# Shaping a minibinder for thymidylate kinase

We start with a 63-residue minibinder that lays its strands and loops against thymidylate kinase from Paracidovorax citrulli.

The starting design: MSRRRREFKVKRKPYGDGELIVKYAVDEDGEIDDFTVFFLDAETGDLTWLYFDPEDVEEFVEE

The target: MQRRGWFITFEGIDGAGKSSHIEAVAEALRREGRTVTVTREPGGTPLAETLRSLLLNEAMDALTESLVVFAGRRDHLRSVIAPALVRGEVVLCDRFTDATFAYQGAGRGFDRAVLAQLERITQSGLQEGTDAVLHPHLTLWFDLAPDVAAARLEGARAPDRFEAQPVEFFRRVAQGYADRAAADPGRFARLDADQPREAVRAQLMEILHRRGVLDAAQEGG

Backbone model:
Amino acid sequence: MQRRGWFITFEGIDGAGKSSHIEAVAEALRREGRTVTVTREPGGTPLAETLRSLLLNEAMDALTESLVVFAGRRDHLRSVIAPALVRGEVVLCDRFTDATFAYQGAGRGFDRAVLAQLERITQSGLQEGTDAVLHPHLTLWFDLAPDVAAARLEGARAPDRFEAQPVEFFRRVAQGYADRAAADPGRFARLDADQPREAVRAQLMEILHRRGVLDAAQEGG
Amino acid sequence: MSRRRREFKVKRKPYGDGELIVKYAVDEDGEIDDFTVFFLDAETGDLTWLYFDPEDVEEFVEE
């Protein structure tokens, strides 16, 4: 009997520390005999990586940027994610559509109704027997207060007005994630990212066990 | 943890008149945990979050 597939995304504002946990989750799942694909967006296929390069290197208006992002997402879903789920495999994805709503939508002010239309168009028709949008089964949301995130981020000197702008941007992004979580609370699992890495990791592993992603690493605990 | 300030730049050119500003976070072991890149427009002062590849970021030695 084949185990169910899992599509799990890792989301959060910059500075939340989410990347360090992805490999630990992959290792835990592989120790349980799961086939695990670790991937990212934008990217994840040869075509999507080419499109990522265009996002980095070409000036685009917000609609063009969104179309390129969702084009790569469609290819990633069709070529990698959906097939893996059919095989009962686990996909761990560093950011996905929630990040687009948070960063491009809330953060940069692009029209969320347009983003919702793009989500429906690009992420439907990928699963047998349904036209539903293919969403992650579980979104791990590394929640961190925007001012804490900004304080964690170091770097070169900037004008005083620049210092205020990143906090305001991250505040909008954080609200964008909160809005996505409120609209789909069963899919989201919030992690308190304002903790030491070890405590965040323990919370993460407990969530994965409770959600049935990990069978049980510590039965006697 | 390490308290040493490190500076980074993106090897690719900015998209217009302005500058690319790289921010980074370190984990509890002193390793780079995340990068983020903004474009600061010289004329408008507007800040734009940008996609980047980590391989395009290089450490810059202060003078």

Every structure here is modelled, so every effect on binding is a prediction, not a measurement.

The binder's second strand runs along target Leu153 and Glu154. On its third and fourth strands, Phe38 and Trp49 meet an aromatic patch formed by target Tyr103, Phe169 and Phe170. Nearby, binder Tyr51 nestles against target Pro42, Leu55 and Val69, while acidic binder loops pair with target Arg40, Arg52 and Arg197.

All edits are to the binder. Each variant is built from, and compared with, the best design so far, which we call the incumbent.

## The strands and their flanking loops

Thr48Gly + Phe52Tyr comes out behind in the prediction. In the incumbent, Thr48 rests against target Arg108, and the Phe52 backbone hydrogen-bonds to target Arg52. Glycine removes a side chain and may loosen the fourth strand, but the variant cannot be placed reliably, and neither edit can be singled out.

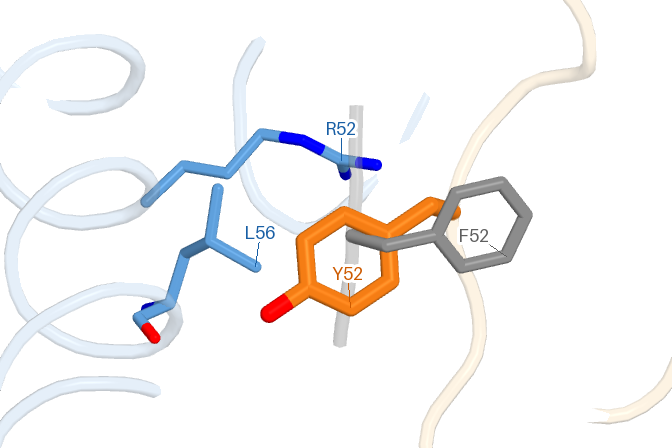
Phe52Tyr is overlaid on the incumbent's pose near target Arg52 and Leu56, with the old side chain gray, the new one orange and target residues blue. These views use one predicted model apiece and draw its polar contacts as dashes; the text follows the consensus of the predictions, so the two can differ.

Lys23Arg + Asp34His is predicted to be severely damaging. Lys23 ordinarily lies against target Leu153, while Asp34 hydrogen-bonds to the backbone of target Gly15, close to the like charge of target Asp14. Histidine might ease that repulsion, yet no dependable pose emerges. Perhaps the bulkier replacements fit poorly.

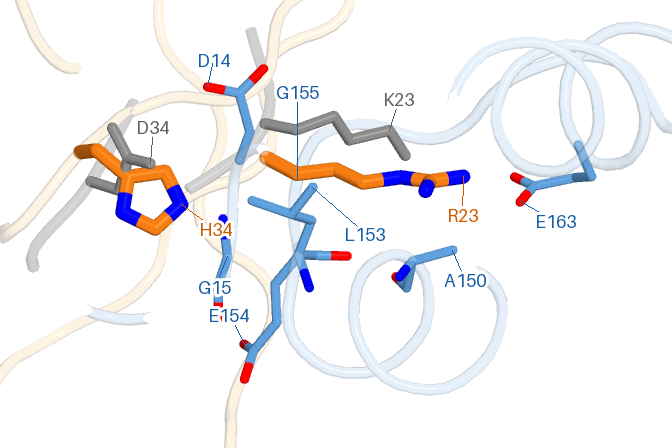
Lys23Arg + Asp34His is overlaid on the incumbent's pose beside target Asp14, Gly15 and Leu153.

Arg12Pro + Asp29Ser falls behind in the prediction. These loop edits remove an arginine that leans on target Asn57 and a carboxylate that pairs with target Arg197. Lost charge pairing or proline's constrained backbone could be responsible, though the variant's placement is uncertain.

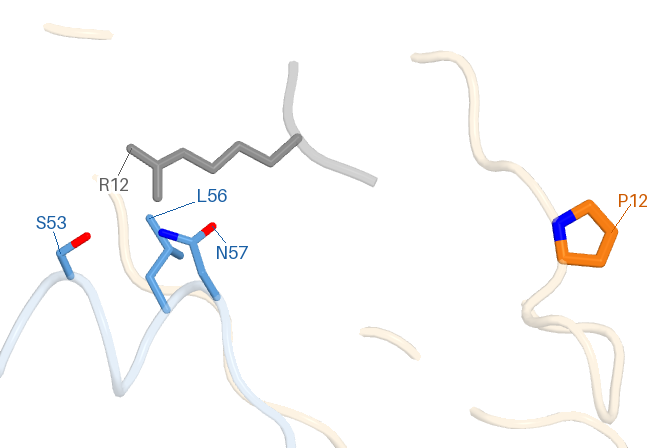
Arg12Pro is superimposed on the incumbent's pose near target Ser53, Leu56 and Asn57.

Arg12Pro + Lys23Ser is predicted to be damaging. The proline now accompanies a serine, probably too short to cover target Leu153 as lysine's long hydrocarbon stem does. With no trustworthy pose, that remains an inference.

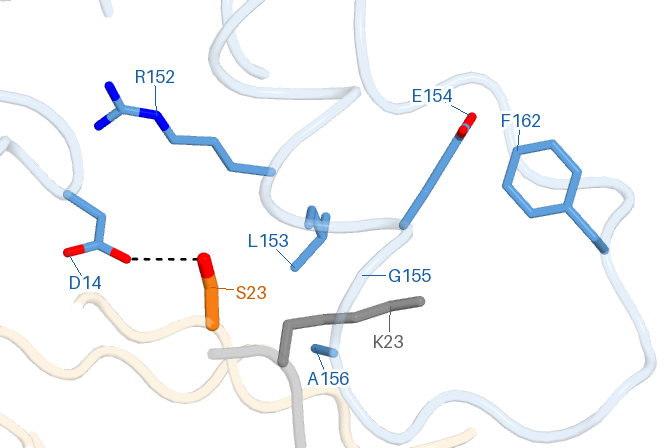
Lys23Ser appears with target Leu153, Glu154 and Phe162.

With Ile21Trp + Asp46His, the design comes out behind in the prediction. Ile21, on the second strand, sits against target Ala158, and Asp46, on the fourth, only grazes target Gln165. Tryptophan may be too large here, but the variant's contacts are unresolved.

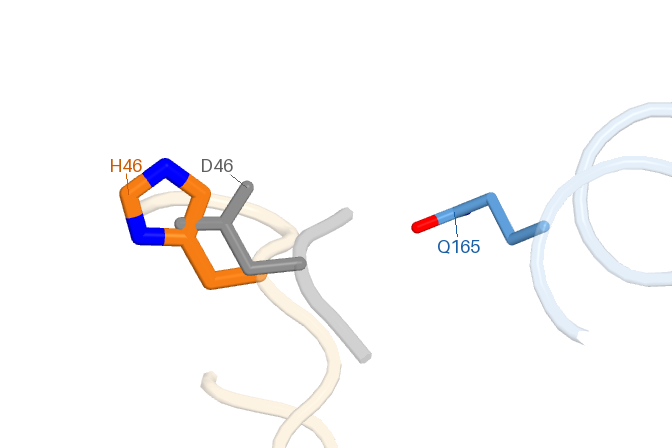
Asp46His is overlaid on the incumbent's pose beside target Gln165.

Phe35His + Pro54Glu is predicted to be tolerated, finishing about level, so the incumbent stays. Position 35 skims target Asp14 with either ring, and position 54 gives up a marginal contact with target Arg40. Some contacts rearrange elsewhere, but both positions appear peripheral.

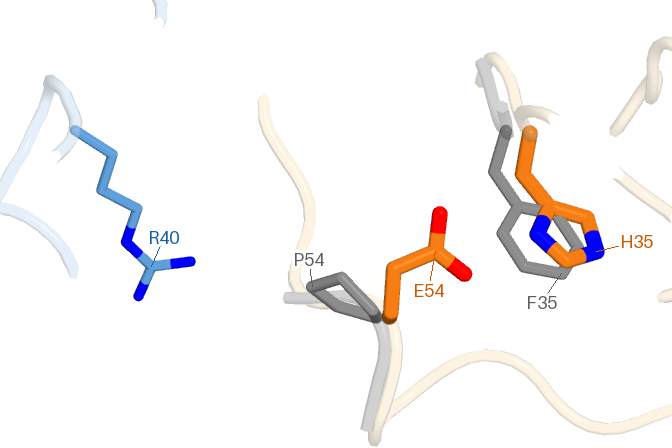
Phe35His + Pro54Glu is shown with target Arg40.

Leu47Gln + Trp49His lands far behind in the prediction. On the incumbent's fourth strand, Leu47 lies against target Gln165 and Pro166. Trp49 contacts target Tyr103 and Phe169 while hydrogen-bonding to target Asp14. The variant has no credible pose, plausibly because more polar side chains cover this largely nonpolar surface poorly.

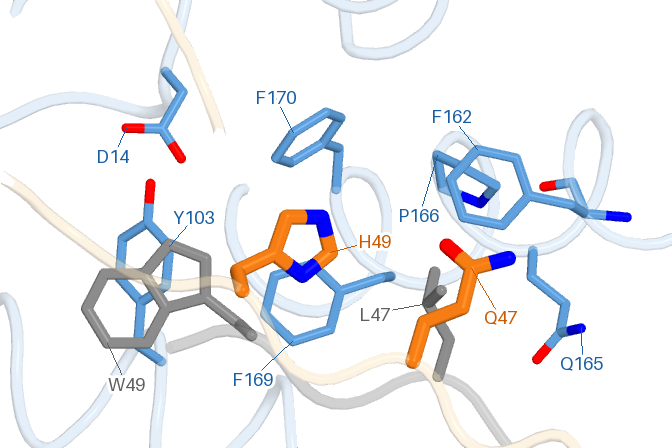
Leu47Gln + Trp49His is laid onto the incumbent's pose among target Asp14, Tyr103, Gln165 and Phe169.

For Arg12Ala + Asp33Glu, the predicted effect is damaging. Alanine has little reach toward target Asn57, and glutamate lengthens a third-strand side chain that merely brushes target Gly17, Ser19 and Ser20. Without a reliable placement, the cause stays open, and we keep the starting design.

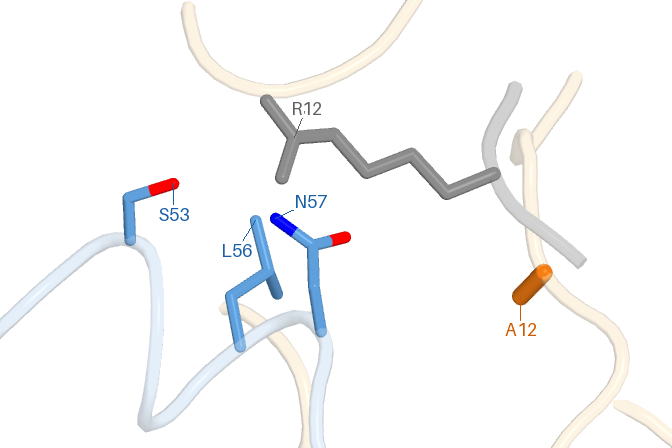
Arg12Ala is overlaid on the incumbent's pose near target Leu56 and Asn57.

## Around target Asp14, Leu153 and the aromatic patch

Leu20Phe + Thr36Ala is predicted to be advantageous and becomes the incumbent. Position 20, on the second strand, has no lasting target contact before or after. Ala36, on the third, loses threonine's hydrogen bond to target Asp14 but still touches it and target Leu153, suggesting that the bond is dispensable. Elsewhere, binder Arg3 gains a salt bridge to target Glu154. We cannot divide the credit between the edits.

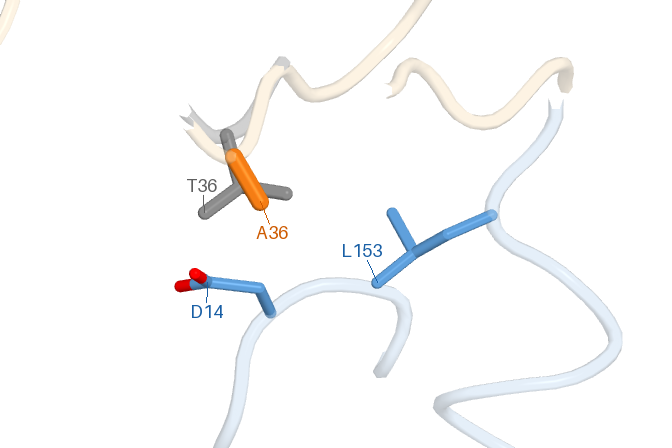
Thr36Ala is shown beside target Asp14 and Leu153.

Lys23Tyr + Asp33Glu comes out far behind in the prediction. In this incumbent, Lys23 contacts target Leu153, Glu154 and Phe162 and hydrogen-bonds to the backbone of target Ala156, whereas Asp33 scarcely reaches target Gly17. A rigid ring may not follow lysine's path, although the new pose is too uncertain to tell.

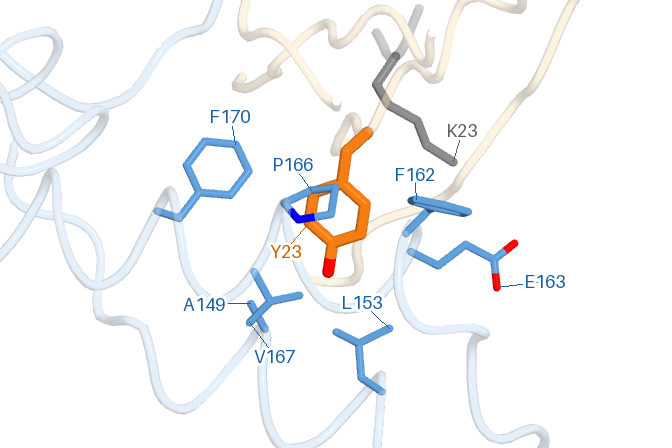
Lys23Tyr appears among target Leu153, Phe162 and Pro166.

Lys23Tyr + Trp49Tyr is predicted to be strongly damaging. Tyr23 keeps target Leu153 and reaches target Pro166, but loses lysine's other contacts. Tyr49 retains the aromatic packing and the bond to target Asp14, adding a hydrogen bond to target Arg95. However, the whole binder shifts, and its Arg3 salt bridge disappears. The local gains apparently fail to cover the losses.

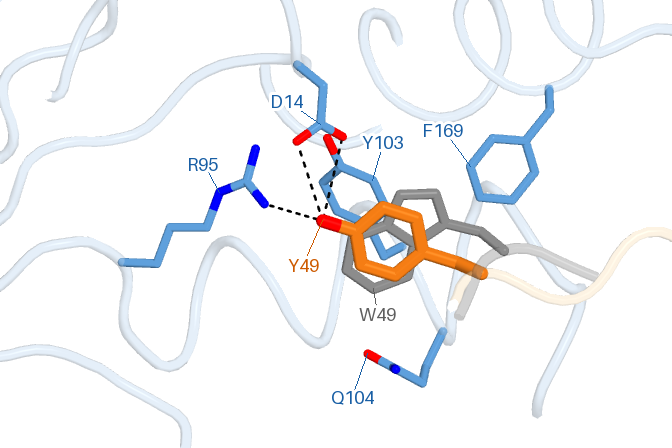
Trp49Tyr is shown with target Asp14, Arg95, Tyr103 and Phe169.

The prediction puts Leu40Ile + Thr48Trp behind the incumbent. Position 40 trades target Arg161 for target Phe162, and Trp48 settles against target Arg108, which threonine only brushed. Meanwhile, binder Ile21 and Lys23 both lose target Phe162, so the new packing may come at the second strand's expense.

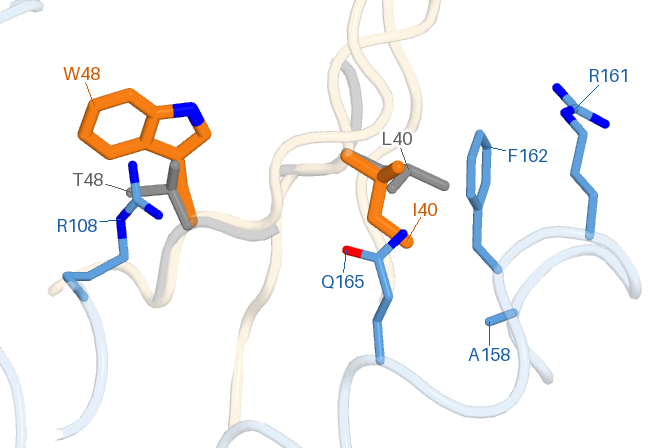
Leu40Ile + Thr48Trp appears with target Arg108, Arg161 and Phe162.

## The target's Leu55 region and the binder's adjoining strands

Arg12Ser + Leu50Lys comes out ahead in the prediction, and both loop edits carry forward. Ser12 hydrogen-bonds to target Asn57, which arginine by now hardly reaches. Where Leu50 has no persistent contact, Lys50 lays its stem on target Leu56 and hydrogen-bonds to the backbones of target Leu55 and Glu58. An amine plausibly suits the exposed carbonyls at this helix end, though either edit could drive the gain.

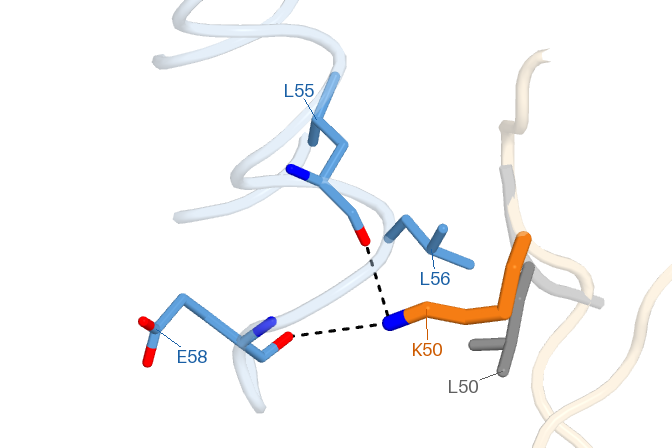
Leu50Lys is shown beside target Leu55, Leu56 and Glu58.

On this new incumbent, Lys23Tyr + Trp49Tyr is predicted to be damaging. Tyr49 again adds a bond to target Arg95, and Tyr23 again gives up target Glu154 and Ala156. Binder Leu47 also loses its backbone hydrogen bond to target Gln165. Because the edits travel together, we cannot judge Tyr49 alone.

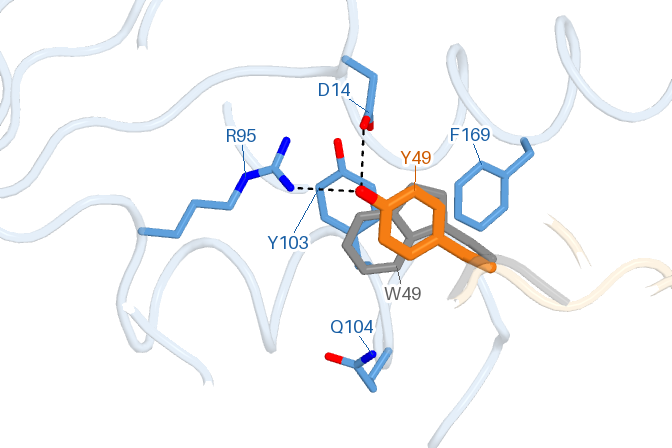
Trp49Tyr appears among target Asp14, Arg95, Tyr103 and Gln104.

Leu47Ile + Lys50Tyr falls far behind in the prediction. Isoleucine, branching nearer the backbone, keeps target Phe162 and Gln165 but loses target Pro166 and the backbone bond to Gln165. Tyr50 sustains none of lysine's contacts. Loosening both neighbouring anchors probably explains the size of the drop.

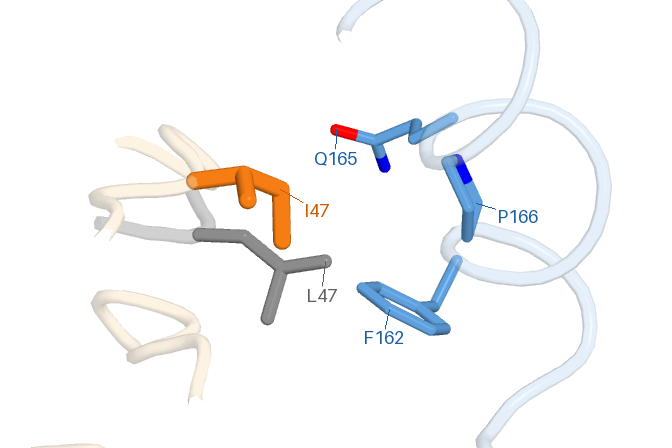
Leu47Ile is shown with target Phe162, Gln165 and Pro166.

Phe39Tyr + Glu55Asp is predicted to be advantageous and is kept. Neither third-strand position 39 nor loop position 55 consistently touches the target, before or after, and binder Asp53 even loses its salt bridge to target Arg52. The contacts do not explain this gain.

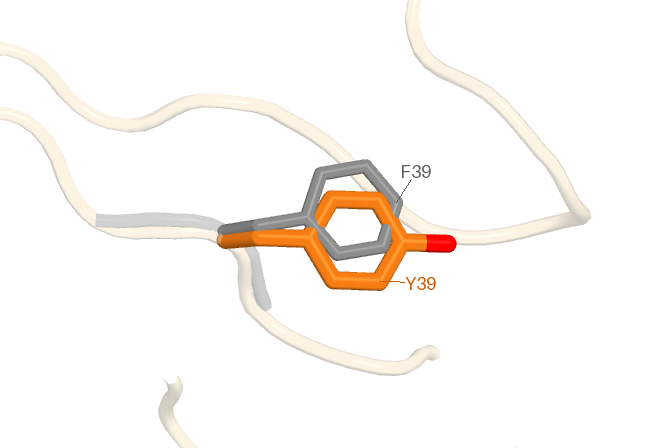
Phe39Tyr is shown with no target residue close enough to draw.

## The whole interface

The best design overall carries Arg12Ser + Leu20Phe + Thr36Ala + Phe39Tyr + Leu50Lys + Glu55Asp. It comes out far ahead of the start in the prediction, with a confidently modelled interface.

Its sequence: MSRRRREFKVKSKPYGDGEFIVKYAVDEDGEIDDFAVFYLDAETGDLTWKYFDPDDVEEFVEE

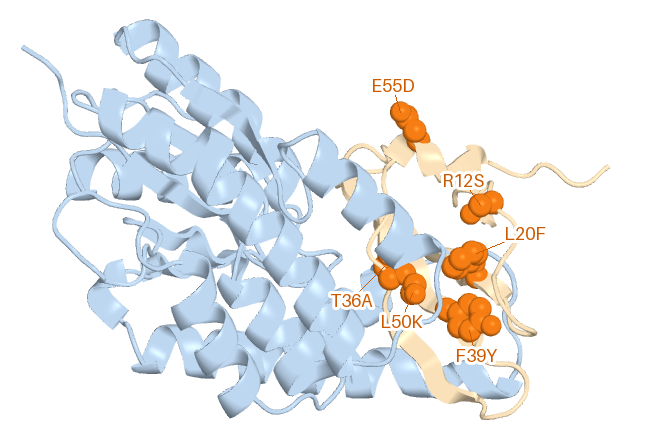
The final complex has the target in pale blue and the binder in pale orange, with side chains that differ from the start as orange spheres.

So what does this target want? The predictions favor a nonpolar centre, with binder Phe38 and Trp49 on the aromatic patch, Leu47 against target Phe162 and Pro166, and Tyr51 packing its ring while hydrogen-bonding to target Gln104. Alongside, they favor long, flexible Lys23 across target Leu153, and they accommodate small Ala36 beside target Asp14. The Tyr24 backbone pairs with that of target Glu154.

At the edges, the favored design offers polar partners: Ser12 for target Asn57, Lys50 for the backbone of target Leu55, Asp27 and Asp29 for target Arg197, and Asp53 for target Arg40.

The predictions disfavor variants that replace binder Lys23, Leu47 or Trp49, or that introduce proline at 12, glycine or tryptophan at 48, or tyrosine at 50. Each of these warnings comes from paired edits, so it applies most firmly to the combinations we have seen.